# Side-chain swaps in a minibinder against a PRC-barrel protein

The starting design is a helical minibinder of 68 residues that sits with its second and third helices against a PRC-barrel domain-containing protein from Candidatus Thermoplasmatota. None of the binders here has been made or assayed; all structures and binding effects are predictions.

Target sequence: MGDKSDEMMAGIKKKDPLSLLSRFVADKEGNRIGESISIYKDLLIIKKDGDYYAIPLKHVDELKGEEIHLKGIVQWKKAKELAEEWKKNV

Starting design: SIAAELRRRFEGNPNPTPAQVSSLYEEAMRGLVHSAPPGSREYNLLSELRRAFRNKYIEVKRELAAAQ

Modelled complex:
């Protein structure tokens, strides 16, 4: 059903959701692309250069120290569109 | 300002519960999203406070776990 990352993220989210926040977020190539600031439904909200983006939690690969590592490269247009729903509700 | 109010509440409660710190975090985030223009002094203060509140949250949770 889900992969190992999905189960790990769900477990972390249930246990202590604020522990996922204020972490650097890195893409699969290790580039730091922003900072986690909120979790909304199944979305990780990332702040980058004053803008907000949303990445589905299933796209998180692992946590390494102060970093959240993603499975792939961010589709920025879609991520920004997804974040608009969160902005209306925050 | 929102940052000044949040700082006062935080400093006035030296032993906050996790829920109280989580509330401070959420208020700081809301201020960043809705009230403070990026690059402004208020935005920078709220950004610093949001991170401080997250760090305090982890500290408080660790202290509670250690007490058990």
């Amino acid at each position: 059903m889900g992969d190992k990352s999905d189960e790990m993220m769900a477990g972390i989210k249930k246990k202590d959701p604020l522990s996922l926040l204020s972490r650097f977020v890195a893409d699969k190539e290790g580039n730091r692309i922003g900072e986690s600031i909120s979790i909304y439904k199944d979305l990780l909200i990332i702040k980058k250069d004053g803008d907000y983006y949303a990445i589905p939690l299933k796209h998180v690969d692992e946590l390494k120290g102060e970093e959240i590592h993603l499975k792939g490269i961010v589709q920025w247009k879609k991520a920004k569109e997804l974040a608009e729903e969160w902005k209306k509700n925050v | 300002s929102i940052a000044a109010e949040l700082r006062r509440r935080f400093e006035g409660n030296p032993n906050p519960t996790p829920a109280q710190v989580s509330s401070l975090y959420e208020e700081a985030m809301r201020g960043l999203v809705h009230s403070a223009p990026p690059g402004s002094r208020e935005y920078n203060l709220l950004s610093e406070l949001r991170r401080a509140f997250r760090n305090k949250y982890i500290e408080v949770k660790r202290e509670l776990a250690a007490a058990q």

On binder helix 2, Y25 rests against target L18 and L21 and hydrogen-bonds to the backbone of I37. Binder M29, R30, V33 and H34 cover a largely nonpolar surface that includes target I37, Y52, W86 and V90. On helix 3, binder R50 and R51 form salt bridges with target E35, while binder R54, Y57 and I58 meet the target stretch from D16 to S22. Each variant is compared with the baseline, the best design up to that point.

(1) R to K at position 50 is predicted to be deleterious. Lysine keeps the hydrogen bond to target S22 and the salt bridge with E35, but loses arginine's packing against target I37. Positive charge alone therefore seems insufficient here.

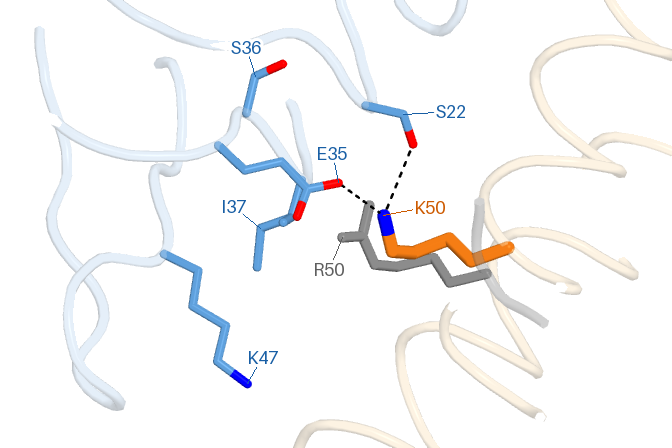
R to K at position 50, with the old side chain gray, the new one orange, and target residues including S22, E35 and I37 blue. In every panel, a dashed line is a polar contact in that particular model; the text follows the consensus of the predictions, so the two can differ.

(2) V to E at position 33 is computed to be strongly unfavorable. Valine nestles among target Y52, W86, K87 and V90, whereas the variant cannot be placed reliably. Burying a carboxylate among mostly nonpolar groups is the likely cost.

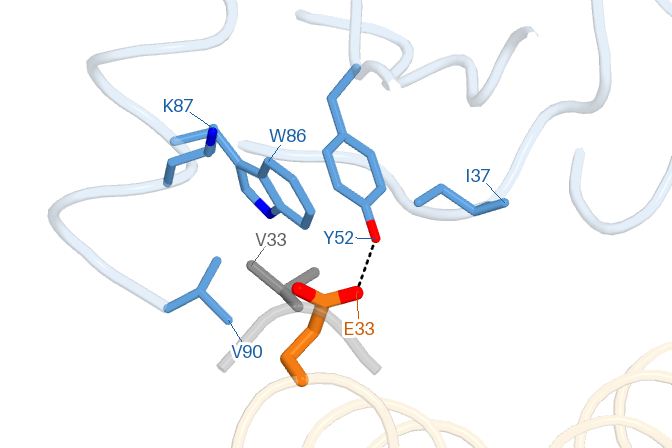
V to E at position 33, with target Y52, W86, K87 and V90.

(3) M to F at position 29 comes out far behind in the prediction. Methionine lies against target I37, S38 and W86, and with phenylalanine the binding mode becomes uncertain. A rigid ring may not fit where a flexible chain does.

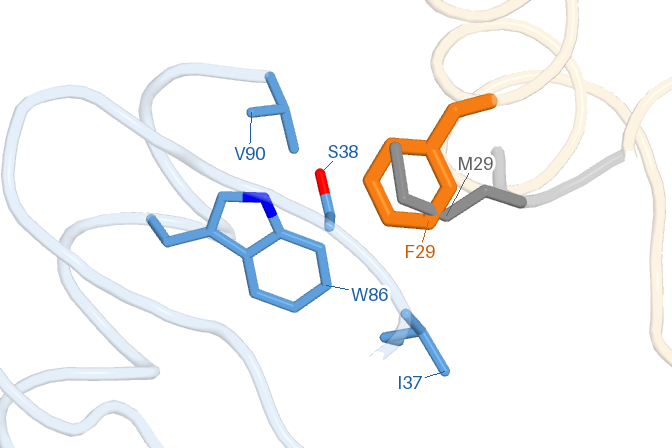
M to F at position 29, beside target I37, S38 and W86.

(4) H to D at position 34 is computed to be unfavorable. Histidine touches the target's terminal V90 and hydrogen-bonds to its backbone. The variant has no dependable placement, perhaps because aspartate is shorter and cannot donate a hydrogen bond.

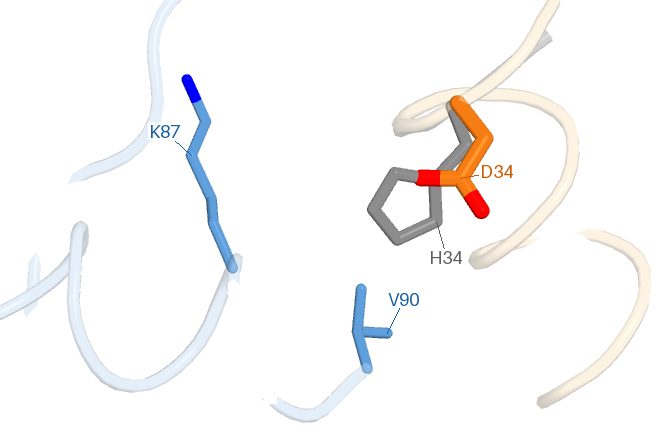
H to D at position 34, near target K87 and V90.

(5) Y to W at position 43 comes out behind in the prediction. This helix 3 tyrosine only grazes target K47, G50 and Y52. Tryptophan makes fuller contact with K47, so the contacts do not explain the setback.

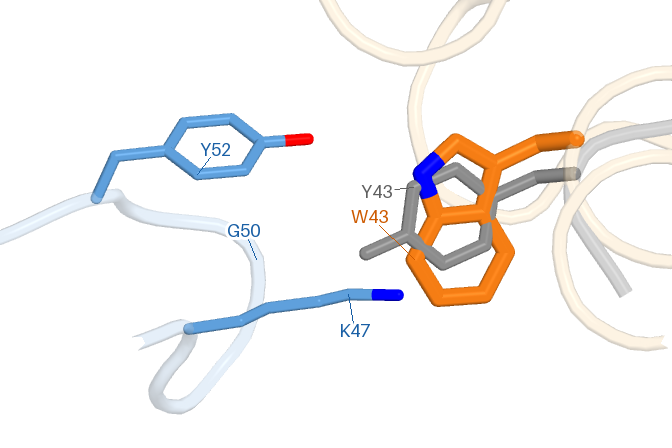
Y to W at position 43, with target K47, G50 and Y52.

(6) R to F at position 30 is predicted to be deleterious. Both side chains lean on target V90, leaving no clear cause in the contacts. Arginine may better suit a site partly open to water.

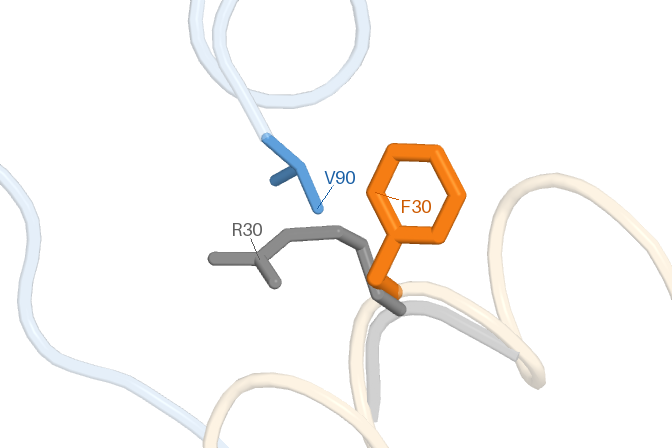
R to F at position 30, beside target V90.

(7) Y to R at position 25 is predicted to be strongly deleterious. Tyrosine combines packing against target L18 and L21 with a hydrogen bond to the I37 backbone. Arginine yields no convincing complex, plausibly because it offers those leucines a charge in place of a ring.

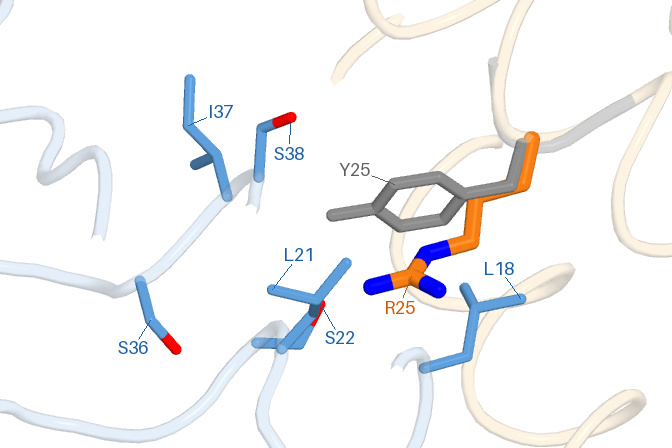
Y to R at position 25, overlaid on the baseline pose with target L18, L21 and I37.

(8) Y to Q at position 43 falls far behind in the prediction. The binder's placement becomes uncertain, which tyrosine's faint contacts with target K47, G50 and Y52 hardly explain. Together with the tryptophan result, this suggests a preference for a moderately sized ring.

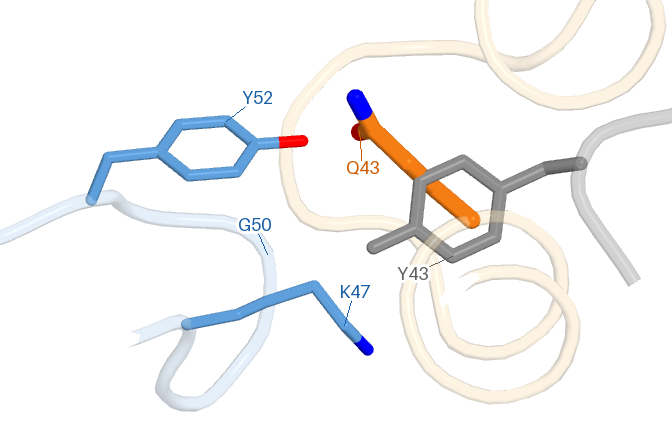
Y to Q at position 43, overlaid on the baseline pose with target K47, G50 and Y52.

(9) L to E at position 32 is computed to be highly unfavorable. Leucine, on helix 2, only brushes target Y52, yet the variant has no well-defined binding mode. A charge here might disturb the binder's own packing or the nonpolar interface nearby.

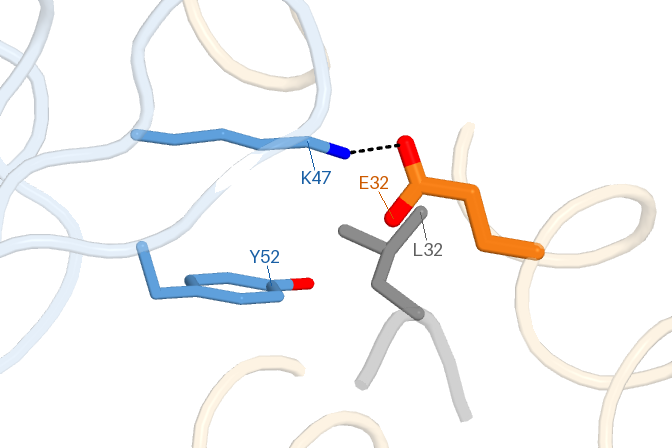
L to E at position 32, near target K47 and Y52.

(10) R to S at position 54 is predicted to be roughly neutral and is not kept. Arginine hydrogen-bonds to the backbone of target S19 and L21, while serine scarcely reaches L21 and S22. Relief of repulsion from target R23 may offset the lost bonds.

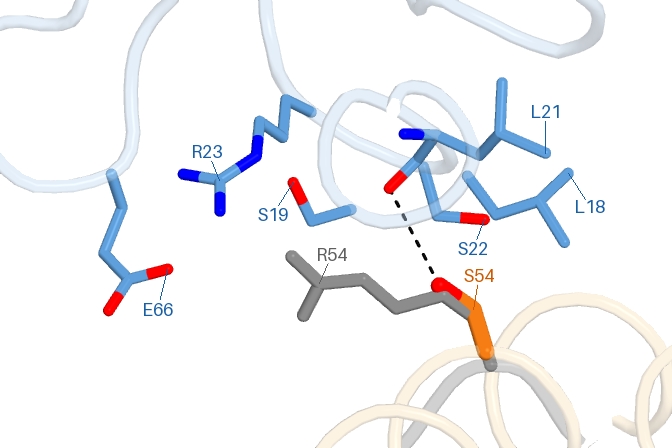
R to S at position 54, with target S19, L21, S22 and R23.

(11) Y to L at position 25 comes out far behind in the prediction. Leucine could in principle suit target L18 and L21, but no reliable complex emerges. Hydrophobicity apparently cannot replace tyrosine's ring and its hydrogen bond to target I37.

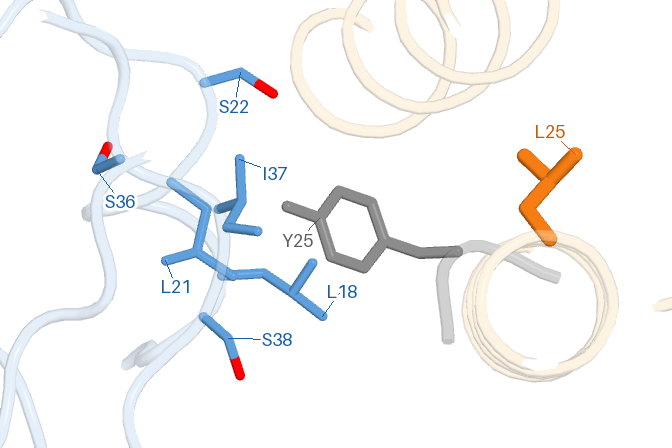
Y to L at position 25, overlaid on the baseline pose with target L18, L21 and I37.

(12) Y to V at position 25 is computed to be strongly unfavorable. The binder's placement is again unresolved. Valine lacks the hydroxyl and is probably too short to span target L18, L21 and I37.

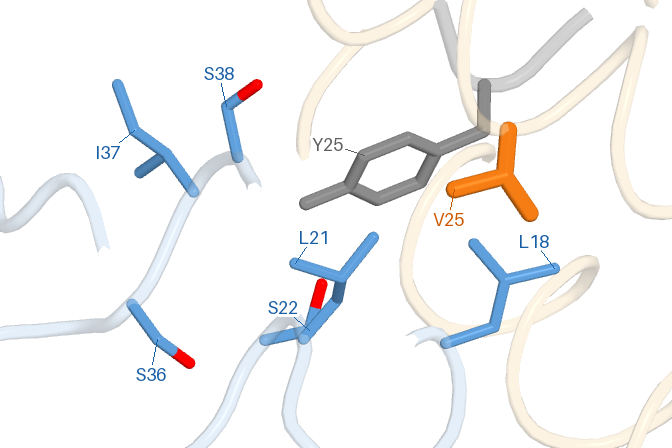
Y to V at position 25, with target L18, L21 and I37.

(13) N to D at position 44 is predicted to be strongly beneficial, and this variant becomes the baseline. Neither residue at this helix 3 site makes a persistent target contact. Elsewhere, binder R50 and R54 gain hydrogen bonds to the backbone of target S36 and S22, respectively, while binder M29 and V33 lose some packing. The benefit appears indirect, perhaps because the added negative charge steadies an arginine-rich helix.

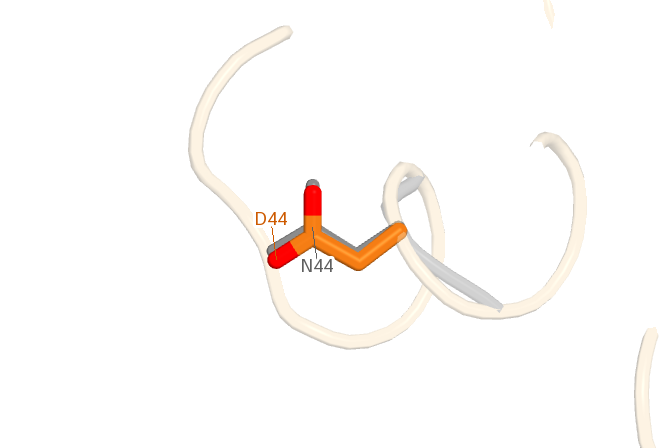
N to D at position 44, with the old binder overlaid on the new pose and no target residue close enough to draw.

(14) I to E at position 58 is predicted to be strongly deleterious relative to the new baseline. Isoleucine sits against target S19, whereas glutamate only skims L18 and S19. The newly gained hydrogen bonds of binder R50 and R54 also disappear, suggesting that isoleucine helps seat helix 3.

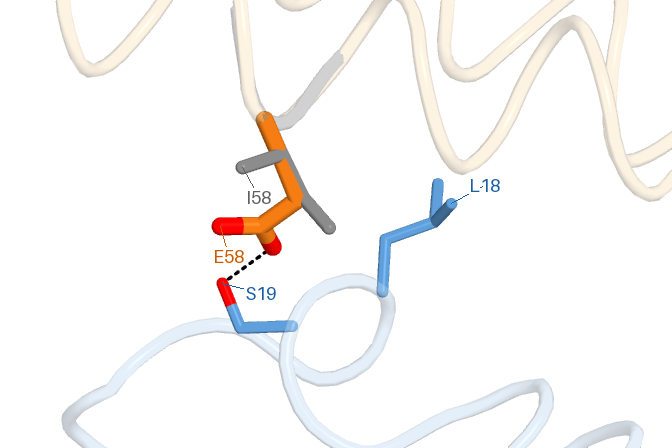
I to E at position 58, with the old binder overlaid on the new pose beside target L18 and S19.

(15) Y to I at position 25 is computed to be highly unfavorable. In this baseline, tyrosine lies against target L18, L21 and I37 and keeps its hydrogen bond. Isoleucine, like the other replacements, leaves the complex ill-defined, pointing to a need for the ring, the hydroxyl or both.

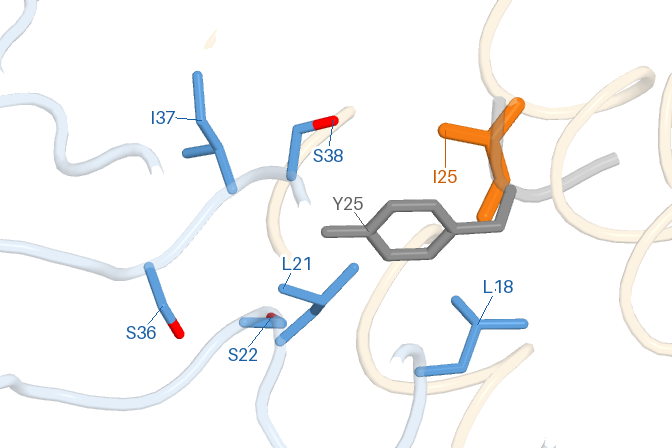
Y to I at position 25, overlaid on the baseline pose with target L18, L21 and I37.

(16) R to M at position 50 comes out ahead in the prediction and joins D44 in the baseline. Methionine trades arginine's salt bridge with target E35 and hydrogen bond to S36 for packing against I37. Binder L32 also settles against target K47 and Y52, and binder P38 against target G50. A flexible nonpolar chain seems to suit this strand well enough to outweigh the lost polar contacts.

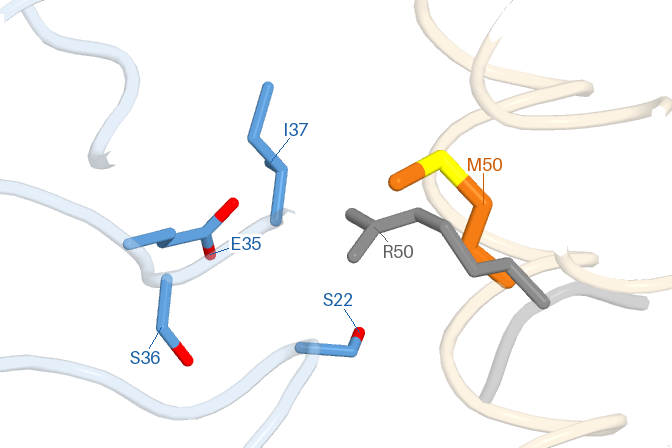
R to M at position 50, with target S22, E35, S36 and I37.

(17) M to D at position 50 is predicted to be strongly deleterious. Aspartate loses the contact with target I37 and makes no lasting replacement. The binder shifts, and its Y25 no longer packs against target L18, L21 or I37. A short carboxylate probably matches both nonpolar I37 and acidic E35 on the target poorly.

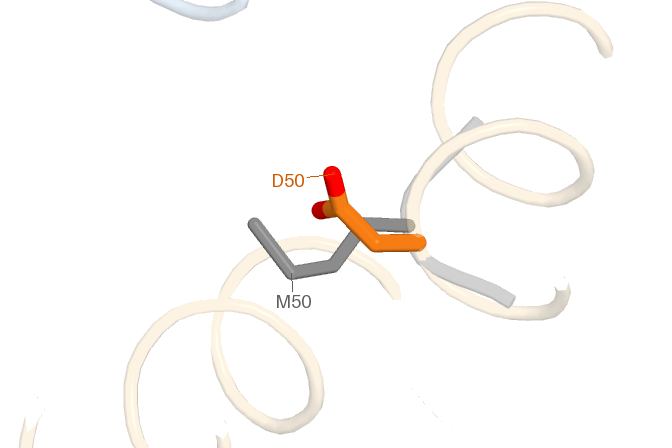
M to D at position 50, with the old binder overlaid on the new pose and no target residue within drawing range.

(18) M to F at position 50 ends up far behind in the prediction. Phenylalanine still meets target I37, but binder Y25 loses its packing there, and binder L32 loses target K47 and Y52. Although binder M29 and V33 gain contacts, the stiff ring may keep its neighbors from seating properly.

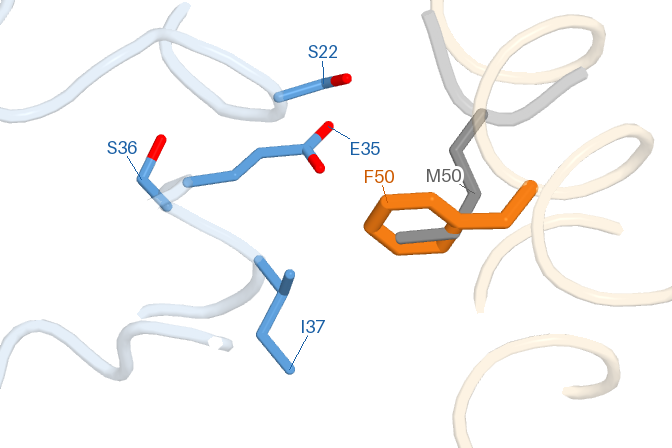
M to F at position 50, with target S22, E35, S36 and I37.

The best design overall carries N to D at position 44 and R to M at position 50. It comes out far ahead of the starting design in the prediction, with a confidently modelled interface.

Final design: SIAAELRRRFEGNPNPTPAQVSSLYEEAMRGLVHSAPPGSREYDLLSELMRAFRNKYIEVKRELAAAQ

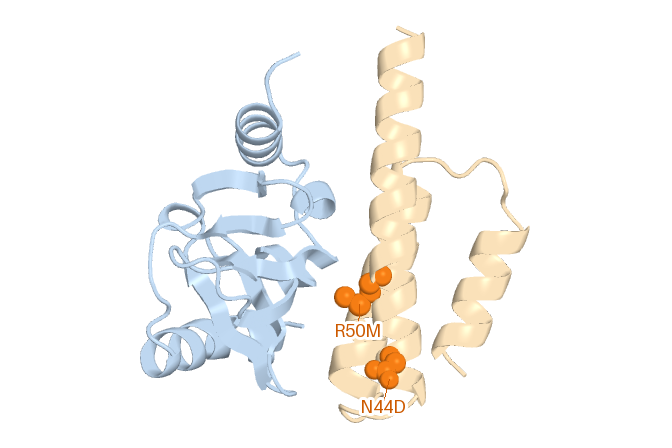
The final complex, with the target pale blue, the binder pale orange, and the changed binder side chains D44 and M50 as orange spheres.

Against this target, the predictions favor a closely fitted, largely nonpolar interface. Binder position 25 calls for tyrosine, which covers target L18, L21 and I37 and bonds to the backbone. The rest of helix 2 does best with flexible M29, aliphatic L32 and V33 against target Y52, and R30 and H34 beside target V90. On helix 3, the predictions favor Y43, an aspartate at 44 despite its lack of steady contact, methionine at 50 against target I37, and isoleucine at 58 against target S19. Binder Y57 contacts target D16 and L18 but is untested, while position 54 tolerates serine. The predictions argue against acidic side chains at binder positions 32, 33, 34, 50 and 58, phenylalanine at 29, 30 and 50, and arginine or aliphatic substitutes for Y25.